# Designing a nanobody against translation initiation factor 1A

Target, translation initiation factor 1A: MSSKKELEKEEQKKQEEIRRAKLPRKENLELFGVVLQLFGGDQIKVSCEDGIERMCRIPGKIKKRVWIRERDIVIVRLWDFQPIKADIIWRYTGVQAEHLKKKGFLNKLPL

Starting nanobody, numbered sequentially along its chain: QVQLVQSGGGLVQAGGSLRLSCAASVRNYRKLGDGWYRQAPGKQRELVADINIRGATAYADSGKGRFTISRDNAKNTVYLQMNRLKPEDTAVYYCHALLIGNSAKLAWGQGTQVTVSS

Folding the sequences together gives this model.
């Protein structure tokens, strides 16, 4: 059983991780999304908070950092002249995603 | 160019109500979603409420239970009903939409002052 002090330290770390979670910026055409299905060629179908399902790609920078799976919560950025398409620009950790869900940020996603 | 035109703001006593409206200037765009944001002096702009193309809504905690977003697709207009207003609701309110025509277009309303006196 962890000491009370260790439990408080662990909770502090979770709160700091949550505070560092970025939010989508609509001025940059960024939306929340939930991953529906993975396809070959770095193509991922995402259900976006605006109510549209999109074929999204994973930029190489993201692929190097994280492995994206079905039901992950992501930020997508819409393509200016083809907004039915988007790039995945961020993937939330499970701790962050749970916090966002609890605070109601994900209420427009089909979770 | 498409613009969002707002109406309905003003001065109201605490406990009162206001209904904000936001209409697109032309109907040749599809809306992917509508939102209301507000900005009080010295504070960051914050989401108040939004609604997507499927009718799903989200509300900020500050207005939950008091504010209601709705949409009239025939009039291409989104509304924010604000009830039981508090002085803390004083801010400039902006409607916001992502519009799809030939390209994606981010549109904001001109802003309307809401002032709630105690």
């Amino acid at each position: 059983m962890s000491s009370k002090k260790e439990l408080e330290k662990e909770e502090q770390k979770k709160q700091e991780e949550i505070r560092r979670a970025k939010l989508p910026r609509k001025e940059n055409l960024e939306l929340f999304g939930v991953v529906l299905q993975l396809f070959g060629g770095d193509q991922i179908k995402v259900s976006c908070e605006d109510g549209i399902e999109r074929m999204c790609r994973i930029p190489g920078k993201i692929k190097k950092r994280v492995w994206i799976r079905e039901r992950d919560i992501v930020i997508v950025r819409l393509w200016d002249f083809q907004p039915i398409k988007a790039d995945i620009i961020w993937r939330y950790t499970g701790v962050q995603a749970e916090h966002l869900k609890k605070k109601g940020f994900l209420n427009k996603l089909p979770l | 160019q498409v613009q969002l035109v707002q109406s309905g703001g003003g001065l109201v006593q605490a406990g009162g109500s206001l209904r904000l409206s936001c209409a697109a200037s032309v109907r040749n765009y599809r809306k992917l979603g509508d939102g209301w944001y507000r900005q009080a002096p010295g504070k960051q702009r914050e989401l108040v409420a939004d609604i997507n193309i499927r009718g799903a809504t989200a509300y900020a905690d500050s207005g939950k239970g008091r504010f209601t977003i709705s949409r009239d697709n025939a009039k291409n207009t989104v509304y924010l009903q604000m009830n039981r207003l508090k002085p803390e609701d004083t801010a400039v309110y902006y409607c916001h939409a992502l519009l799809i025509g030939n390209s994606a277009k981010l549109a904001w309303g001109q802003g309307t002052q809401v002032t709630v006196s105690s």

All structures and effects on binding here are computed rather than measured, and may be mistaken.

## CDR2 and the tip of CDR3

What does Ala56Asp + Ala58Trp do to the starting nanobody, the first parent? Both CDR2 alanines rest against target Lys108. The variant ranks worse and is dropped. It has no reliable modelled pose, but the site may lack room for these larger side chains.

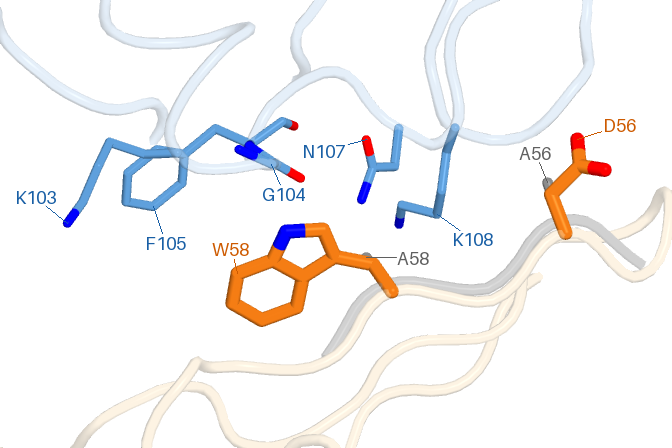
Ala56Asp + Ala58Trp on the parent's pose near target Asn107 and Lys108, with old side chains gray, new ones orange and target residues blue. Here and below, any dashes link polar atoms that lie close in one sampled model; the discussion ignores those that don't recur across predictions.

How does Asp50Tyr + Thr57Phe + Ser103Thr fare? In the binder's CDR2, Asp50 forms salt bridges with target Lys26 and Lys108, and Thr57 grazes target Asn107 and Lys108. CDR3's Ser103 touches target Phe81. The result is a predicted loss, with no dependable pose. Removing the charge that pairs with two lysines is a plausible cause.

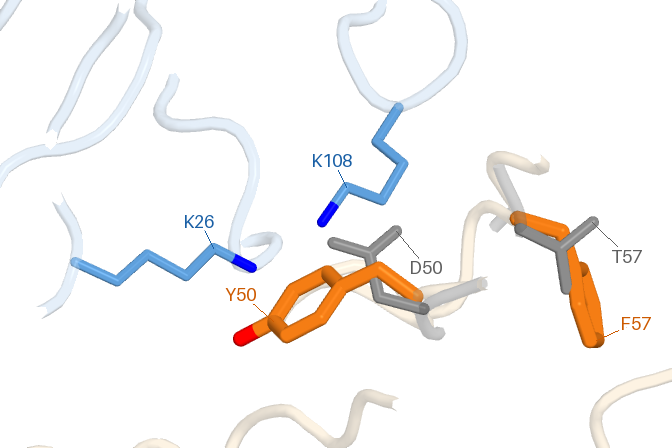
Asp50Tyr and Thr57Phe on the parent's pose, with target Lys26 and Lys108.

What follows from Asn52His + Ala104Ile? Binder Asn52 hydrogen-bonds to the backbone of target Glu49 and touches target Asp50. Binder Ala104 makes a backbone bond with target Asp80 and touches target Pro83. The ranking is about level, so the parent stays. The nanobody docks differently, with His52 on target Phe81 and Ile104 on target Lys26, Leu29 and Leu31, which says little about either edit in the original pose.

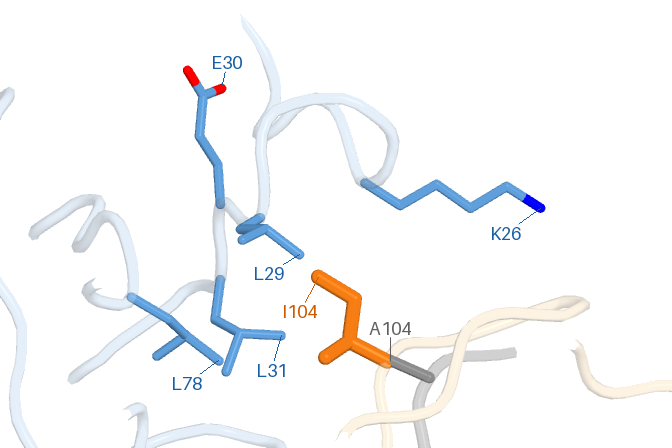
Ala104Ile near target Lys26, Leu29 and Leu31, with the parent laid onto the new pose.

## The loops around target Ile52, Pro83 and Lys108

What happens with Leu32Lys + Leu106Glu? CDR1's Leu32 lies against target Ile52, and CDR3's Leu106 against target Lys26 and Glu27. The modelled interaction gets much weaker, and no convincing pose emerges. Lysine probably suits the nonpolar isoleucine poorly, and the new glutamate may repel target Glu27.

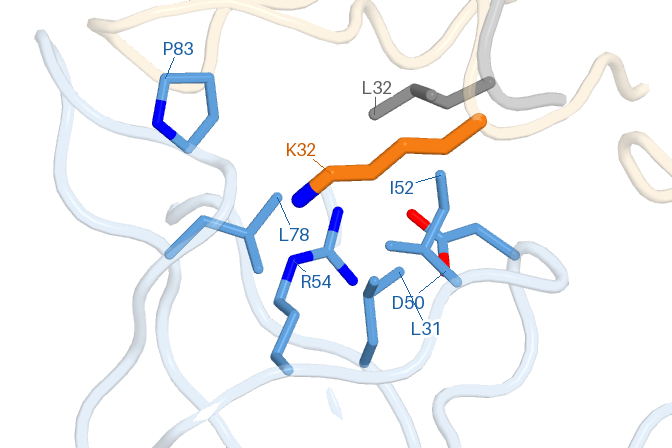
Leu32Lys on the parent's pose, near target Asp50, Ile52 and Arg54.

Where does Leu32Glu + Asp50Arg + Ala104Asn lead? These binder positions meet, respectively, target Ile52, the Lys26 and Lys108 pair, and Asp80 and Pro83. The predicted loss is large and the pose uncertain. Position 32 again receives a charge, while arginine at 50 would put positive charge beside two lysines; either could be responsible.

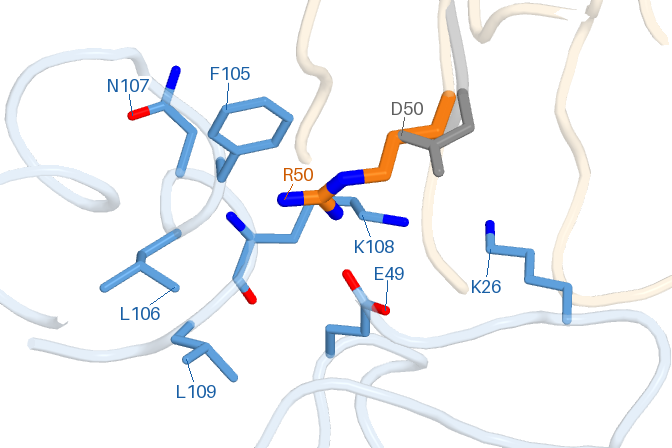
Asp50Arg on the parent's pose, near target Lys26, Glu49 and Lys108.

How about Ala56Gln + Ala58Asp? These are again the binder alanines that lean on target Lys108. This variant ranks worse and settles into no trustworthy pose. Both attempts at this pair offer an aspartate near the lysine without benefit, suggesting that small size matters more here than charge.

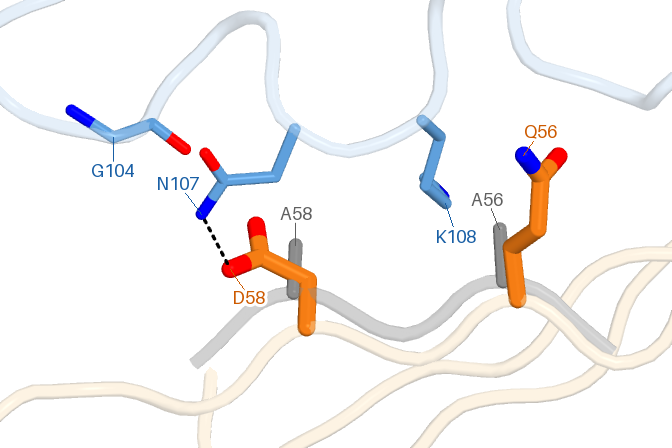
Ala56Gln + Ala58Asp with target Gly104, Asn107 and Lys108.

What comes of Leu32Val + Lys105Ile? Binder Leu32 touches target Ile52, while CDR3's Lys105 has no lasting contact. A large predicted gain makes this variant the parent. Val32 touches target Asp50 and Ile52, and Ile105 still has no steady partner. Binder Tyr37 gains a hydrogen bond to target Lys26, and binder Asn52 one to the backbone of target Lys108. Binder Leu98 reaches target Leu31, while binder Ser103 leaves target Phe81. The loops may seat better, though either edit could be the cause.

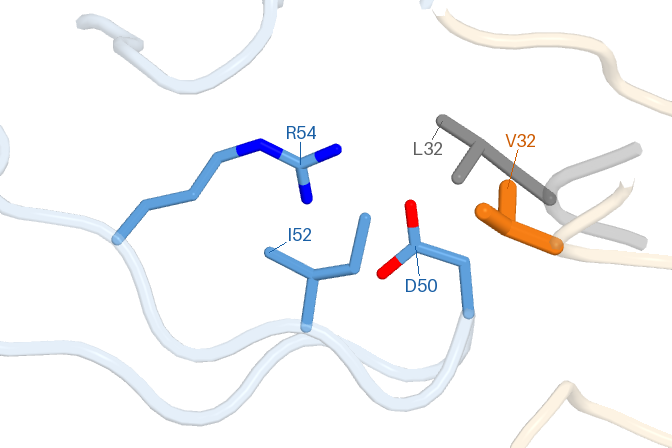
Leu32Val with target Asp50, Ile52 and Arg54.

What is the effect of Ile100Met + Ala104Leu? Both CDR3 residues touch target Pro83, and Ala104 now also meets target Leu29. The variant ranks far worse, leaving no reliable pose. Both replacements are nonpolar, so the likely problem is their shape or size.

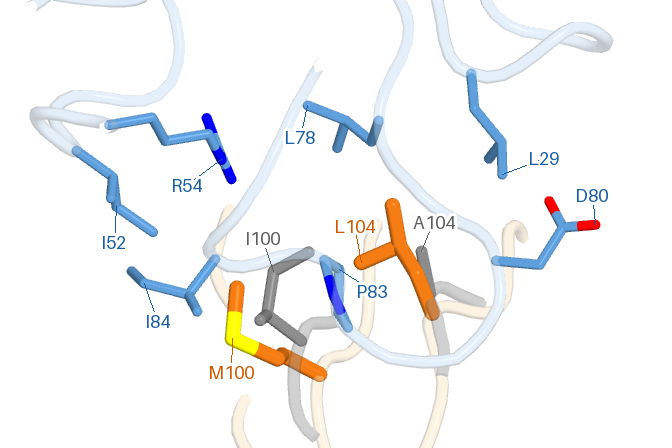
Ile100Met + Ala104Leu near target Leu29, Asp80 and Pro83.

How does the interface respond to Ile53Lys + Ile100Asp? CDR2's Ile53 shares a backbone hydrogen bond with target Asp50 and covers target Gly51, while binder Ile100 rests on target Pro83. The modelled interaction weakens sharply, with no firm pose. Two nonpolar contacts become charged, and such groups are probably costly to shield from water here.

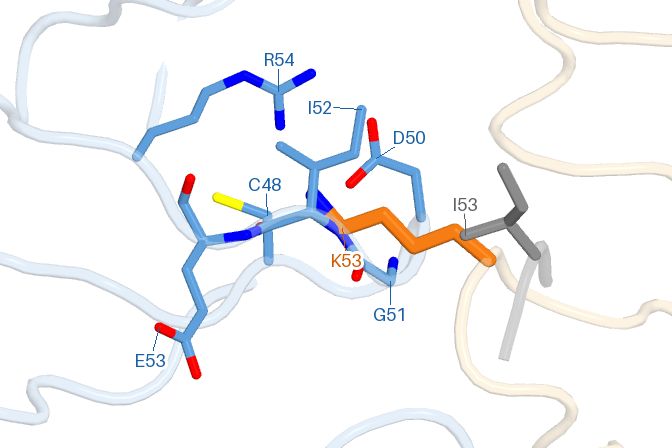
Ile53Lys on the parent's pose, near target Asp50, Gly51 and Ile52.

## The loops facing target Lys26, Gly51 and Phe81

What does Gly33Glu + Arg54Lys + Leu106Ser bring? CDR1's Gly33 has no steady contact, CDR2's Arg54 touches target Gly51 and bonds to its backbone, and binder Leu106 touches target Glu27. The variant ranks better and becomes the parent.

Glu33 forms salt bridges with target Lys26 and Lys108, although it and binder Asp50 sit close to the like-charged target Glu49. Lys54 keeps the Gly51 contact without the bond, and Ser106 bonds to the backbone of target Lys26. Binder Asp61 pairs with target Lys103 and binder His96 touches target Lys26, while the two hydrogen bonds gained earlier disappear. The added salt bridges are an appealing explanation, but no variant isolates them.

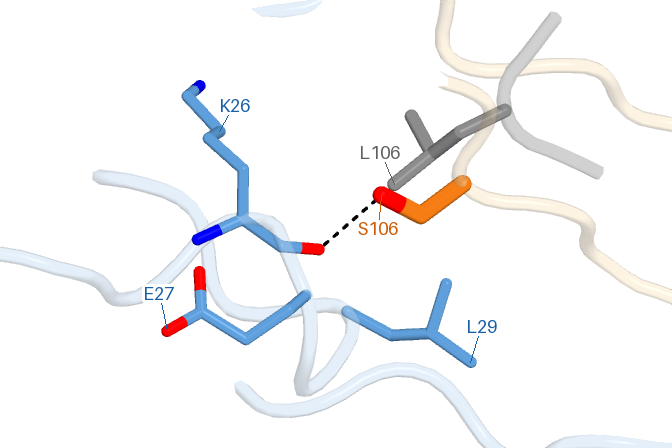
Leu106Ser with target Lys26, Glu27 and Leu29.

What about Tyr59Asp + Asn102Arg + Ser103Trp? CDR2's Tyr59 brushes target Lys103, CDR3's Asn102 skims target Asp80 through Pro83, and binder Ser103 is back on target Phe81. The predicted interaction is essentially unchanged, and the parent is kept. Arg102 touches target Phe81 and makes a backbone bond with target Gln82, while Trp103 covers target Asp80 and Phe81. Asp59 remains marginal, and binder Leu98 loses target Asp50. The added contacts may merely offset that loss.

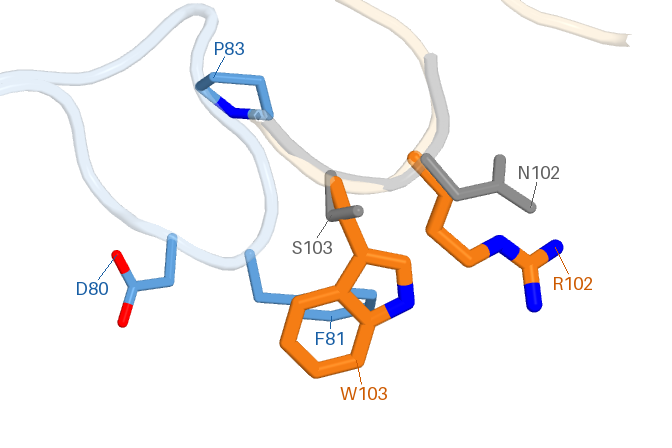
Asn102Arg and Ser103Trp with target Asp80, Phe81 and Pro83.

How does Asp34Thr + Ile53Phe compare? CDR1's Asp34 has no regular partner, and binder Ile53 meets target Gly51 and the backbone of target Asp50. The modelled interaction gets stronger, and both edits carry forward.

Phe53 spreads across target Asp50, Gly51 and Ile52 without the old backbone bond, while Thr34 makes no steady contact. Binder Glu33 now touches target Asp50, framework Leu47 meets target Phe105, and binder Lys54 bonds to the backbone of target Gly51. Binder Val32 lets go of target Ile52. A flat ring plausibly suits the surface over a glycine, though removing the charge at 34 may also help.

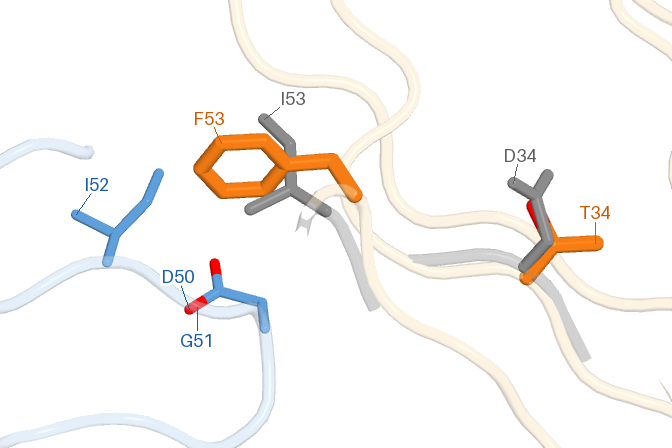
Asp34Thr + Ile53Phe with target Asp50, Gly51 and Ile52.

## Around binder Asp50 and Leu98

What results from Asp50Ala + Leu98Phe? Binder Asp50 pairs with target Lys108 near target Glu49, and CDR3's Leu98 sits against target Leu31, Asp50 and Leu78. It is a predicted loss. In a changed pose, Ala50 touches target Phe81, while Phe98 adds target Leu29 and Pro83 to its contacts. The extra packing apparently cannot make up for the lost salt bridge and original fit.

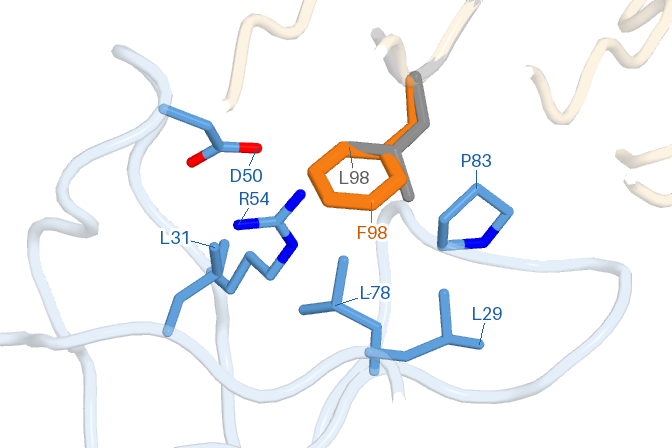
Leu98Phe near target Leu29, Leu31 and Leu78, with the parent laid onto the new pose.

What does Asp50Trp + Lys54Gln + His96Gln change? These binder residues engage target Lys108, Gly51 and Lys26, respectively. The variant ranks much worse and has no credible pose. A bulky ring replacing the salt-bridging aspartate is one suspect among the three edits.

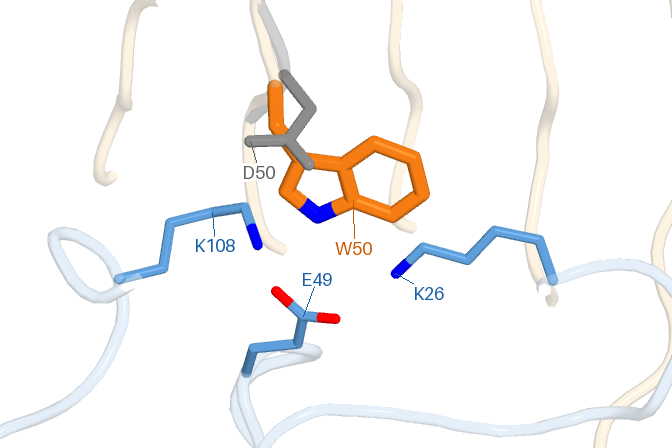
Asp50Trp on the parent's pose, with target Lys26, Glu49 and Lys108.

How does Glu33Trp + Asp50Gln + Ile100Leu turn out? Binder Glu33 bridges target Lys26 and Lys108, binder Asp50 also pairs with Lys108, and binder Ile100 touches target Pro83. A large predicted loss follows. The nanobody shifts: Trp33 touches target Leu29 and hydrogen-bonds to target Asp80, Gln50 meets target Phe81, and Leu100 only grazes target Lys26 and Leu29. Removing both acids probably releases the hold on the lysines.

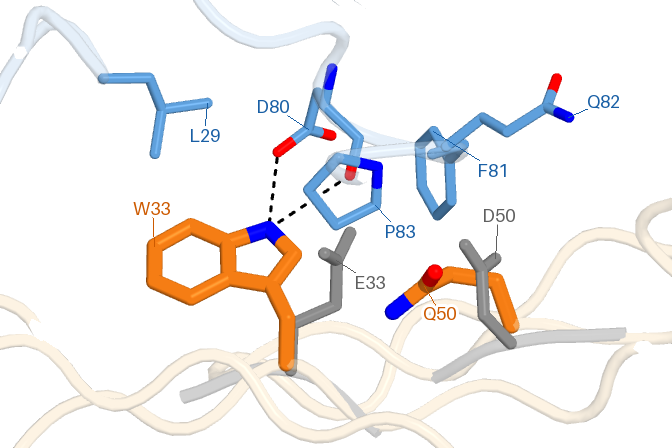
Glu33Trp and Asp50Gln near target Leu29, Asp80 and Phe81, with the parent laid onto the new pose.

What happens under Phe53Val + His96Tyr + Leu98Ser? Binder Phe53 covers target Asp50 through Ile52, binder His96 touches target Lys26, and binder Leu98 meets target Leu31, Asp50 and Leu78. The modelled interaction becomes far weaker, and the pose is unresolved. Shrinking two nonpolar side chains likely leaves gaps, though the tyrosine may contribute too.

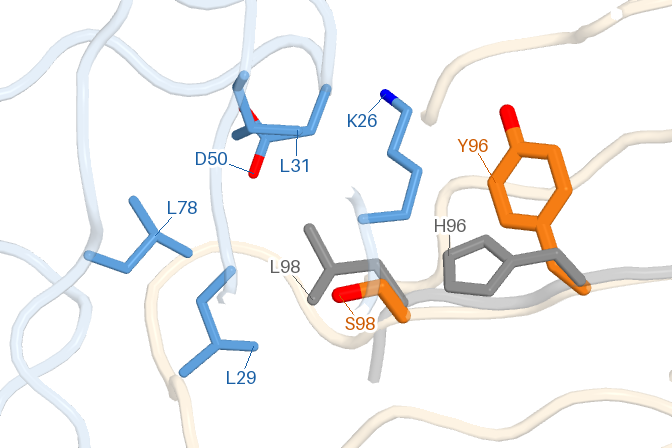
His96Tyr and Leu98Ser on the parent's pose, near target Lys26, Leu31 and Leu78.

And Asp50Tyr + Asn52His? Both binder residues touch target Lys108, and Asn52 also meets target Asp50 and bonds to the backbone of target Glu49. This pair ranks far worse, without a dependable pose. Two rings may crowd a spot where short polar side chains supplied a salt bridge and a hydrogen bond.

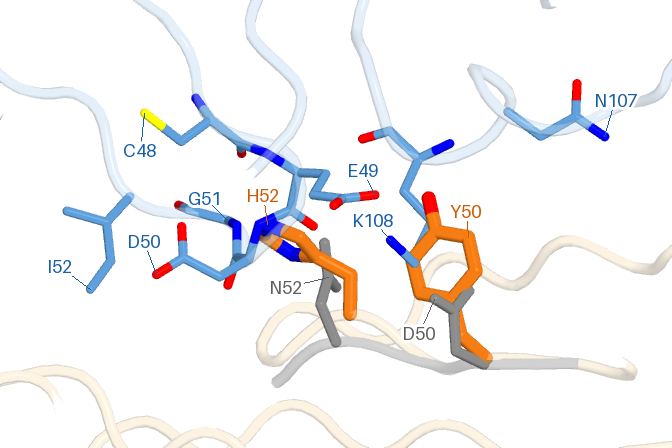
Asp50Tyr + Asn52His on the parent's pose, near target Glu49, Asp50 and Lys108.

What does Lys54Ala + Ala56Leu + Gly101Leu do? Binder Lys54 bonds to the backbone of target Gly51, binder Ala56 touches target Lys108, and CDR3's Gly101 brushes target Pro83. The predicted loss is large. Ala54 has no steady contact, while both leucines keep their predecessors' partners. Binder Glu33 and Asp50 gain contacts with target Lys26, but binder Val32 and Leu98 lose target Asp50, and Leu98 also loses target Leu78. The missing bond and looser packing probably outweigh those additions.

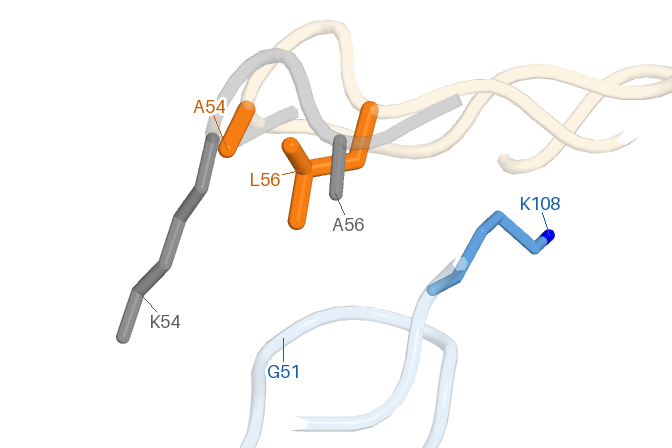
Lys54Ala and Ala56Leu with target Gly51 and Lys108.

## What this target wants

The best design carries Leu32Val + Gly33Glu + Asp34Thr + Ile53Phe + Arg54Lys + Lys105Ile + Leu106Ser. It ranks far better than the start, and its predicted interface is confident.

Final sequence: QVQLVQSGGGLVQAGGSLRLSCAASVRNYRKVETGWYRQAPGKQRELVADINFKGATAYADSGKGRFTISRDNAKNTVYLQMNRLKPEDTAVYYCHALLIGNSAISAWGQGTQVTVSS

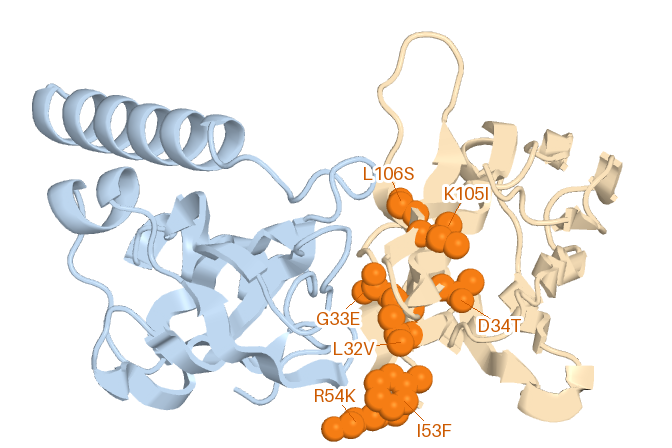
The whole final complex, with the target pale blue, the binder pale orange and side chains that differ from the start as orange spheres.

Since edits always came in groups, each position's preference is an inference. The predictions favor acids at binder positions 33 and 50, facing target Lys26 and Lys108. Every variant replacing binder Asp50 ranks worse, despite its closeness to target Glu49.

Along target Glu49 through Ile52, they favor binder Asn52 and Lys54 for backbone hydrogen bonds, an aromatic ring at 53 and a compact nonpolar residue at 32. In CDR3, they favor leucine at 98 against target Leu31 and Leu78, isoleucine at 100 against target Pro83, and serine at 106 beside the backbone of target Lys26. Binder positions 56, 58 and 104 appear best left small in this pose, while 102 and 103 tolerate bulk without a predicted gain.

The predictions argue against charges at binder positions 32, 53 and 100, against shortening 54 or 98, and against giving up the lysine salt bridges for extra packing.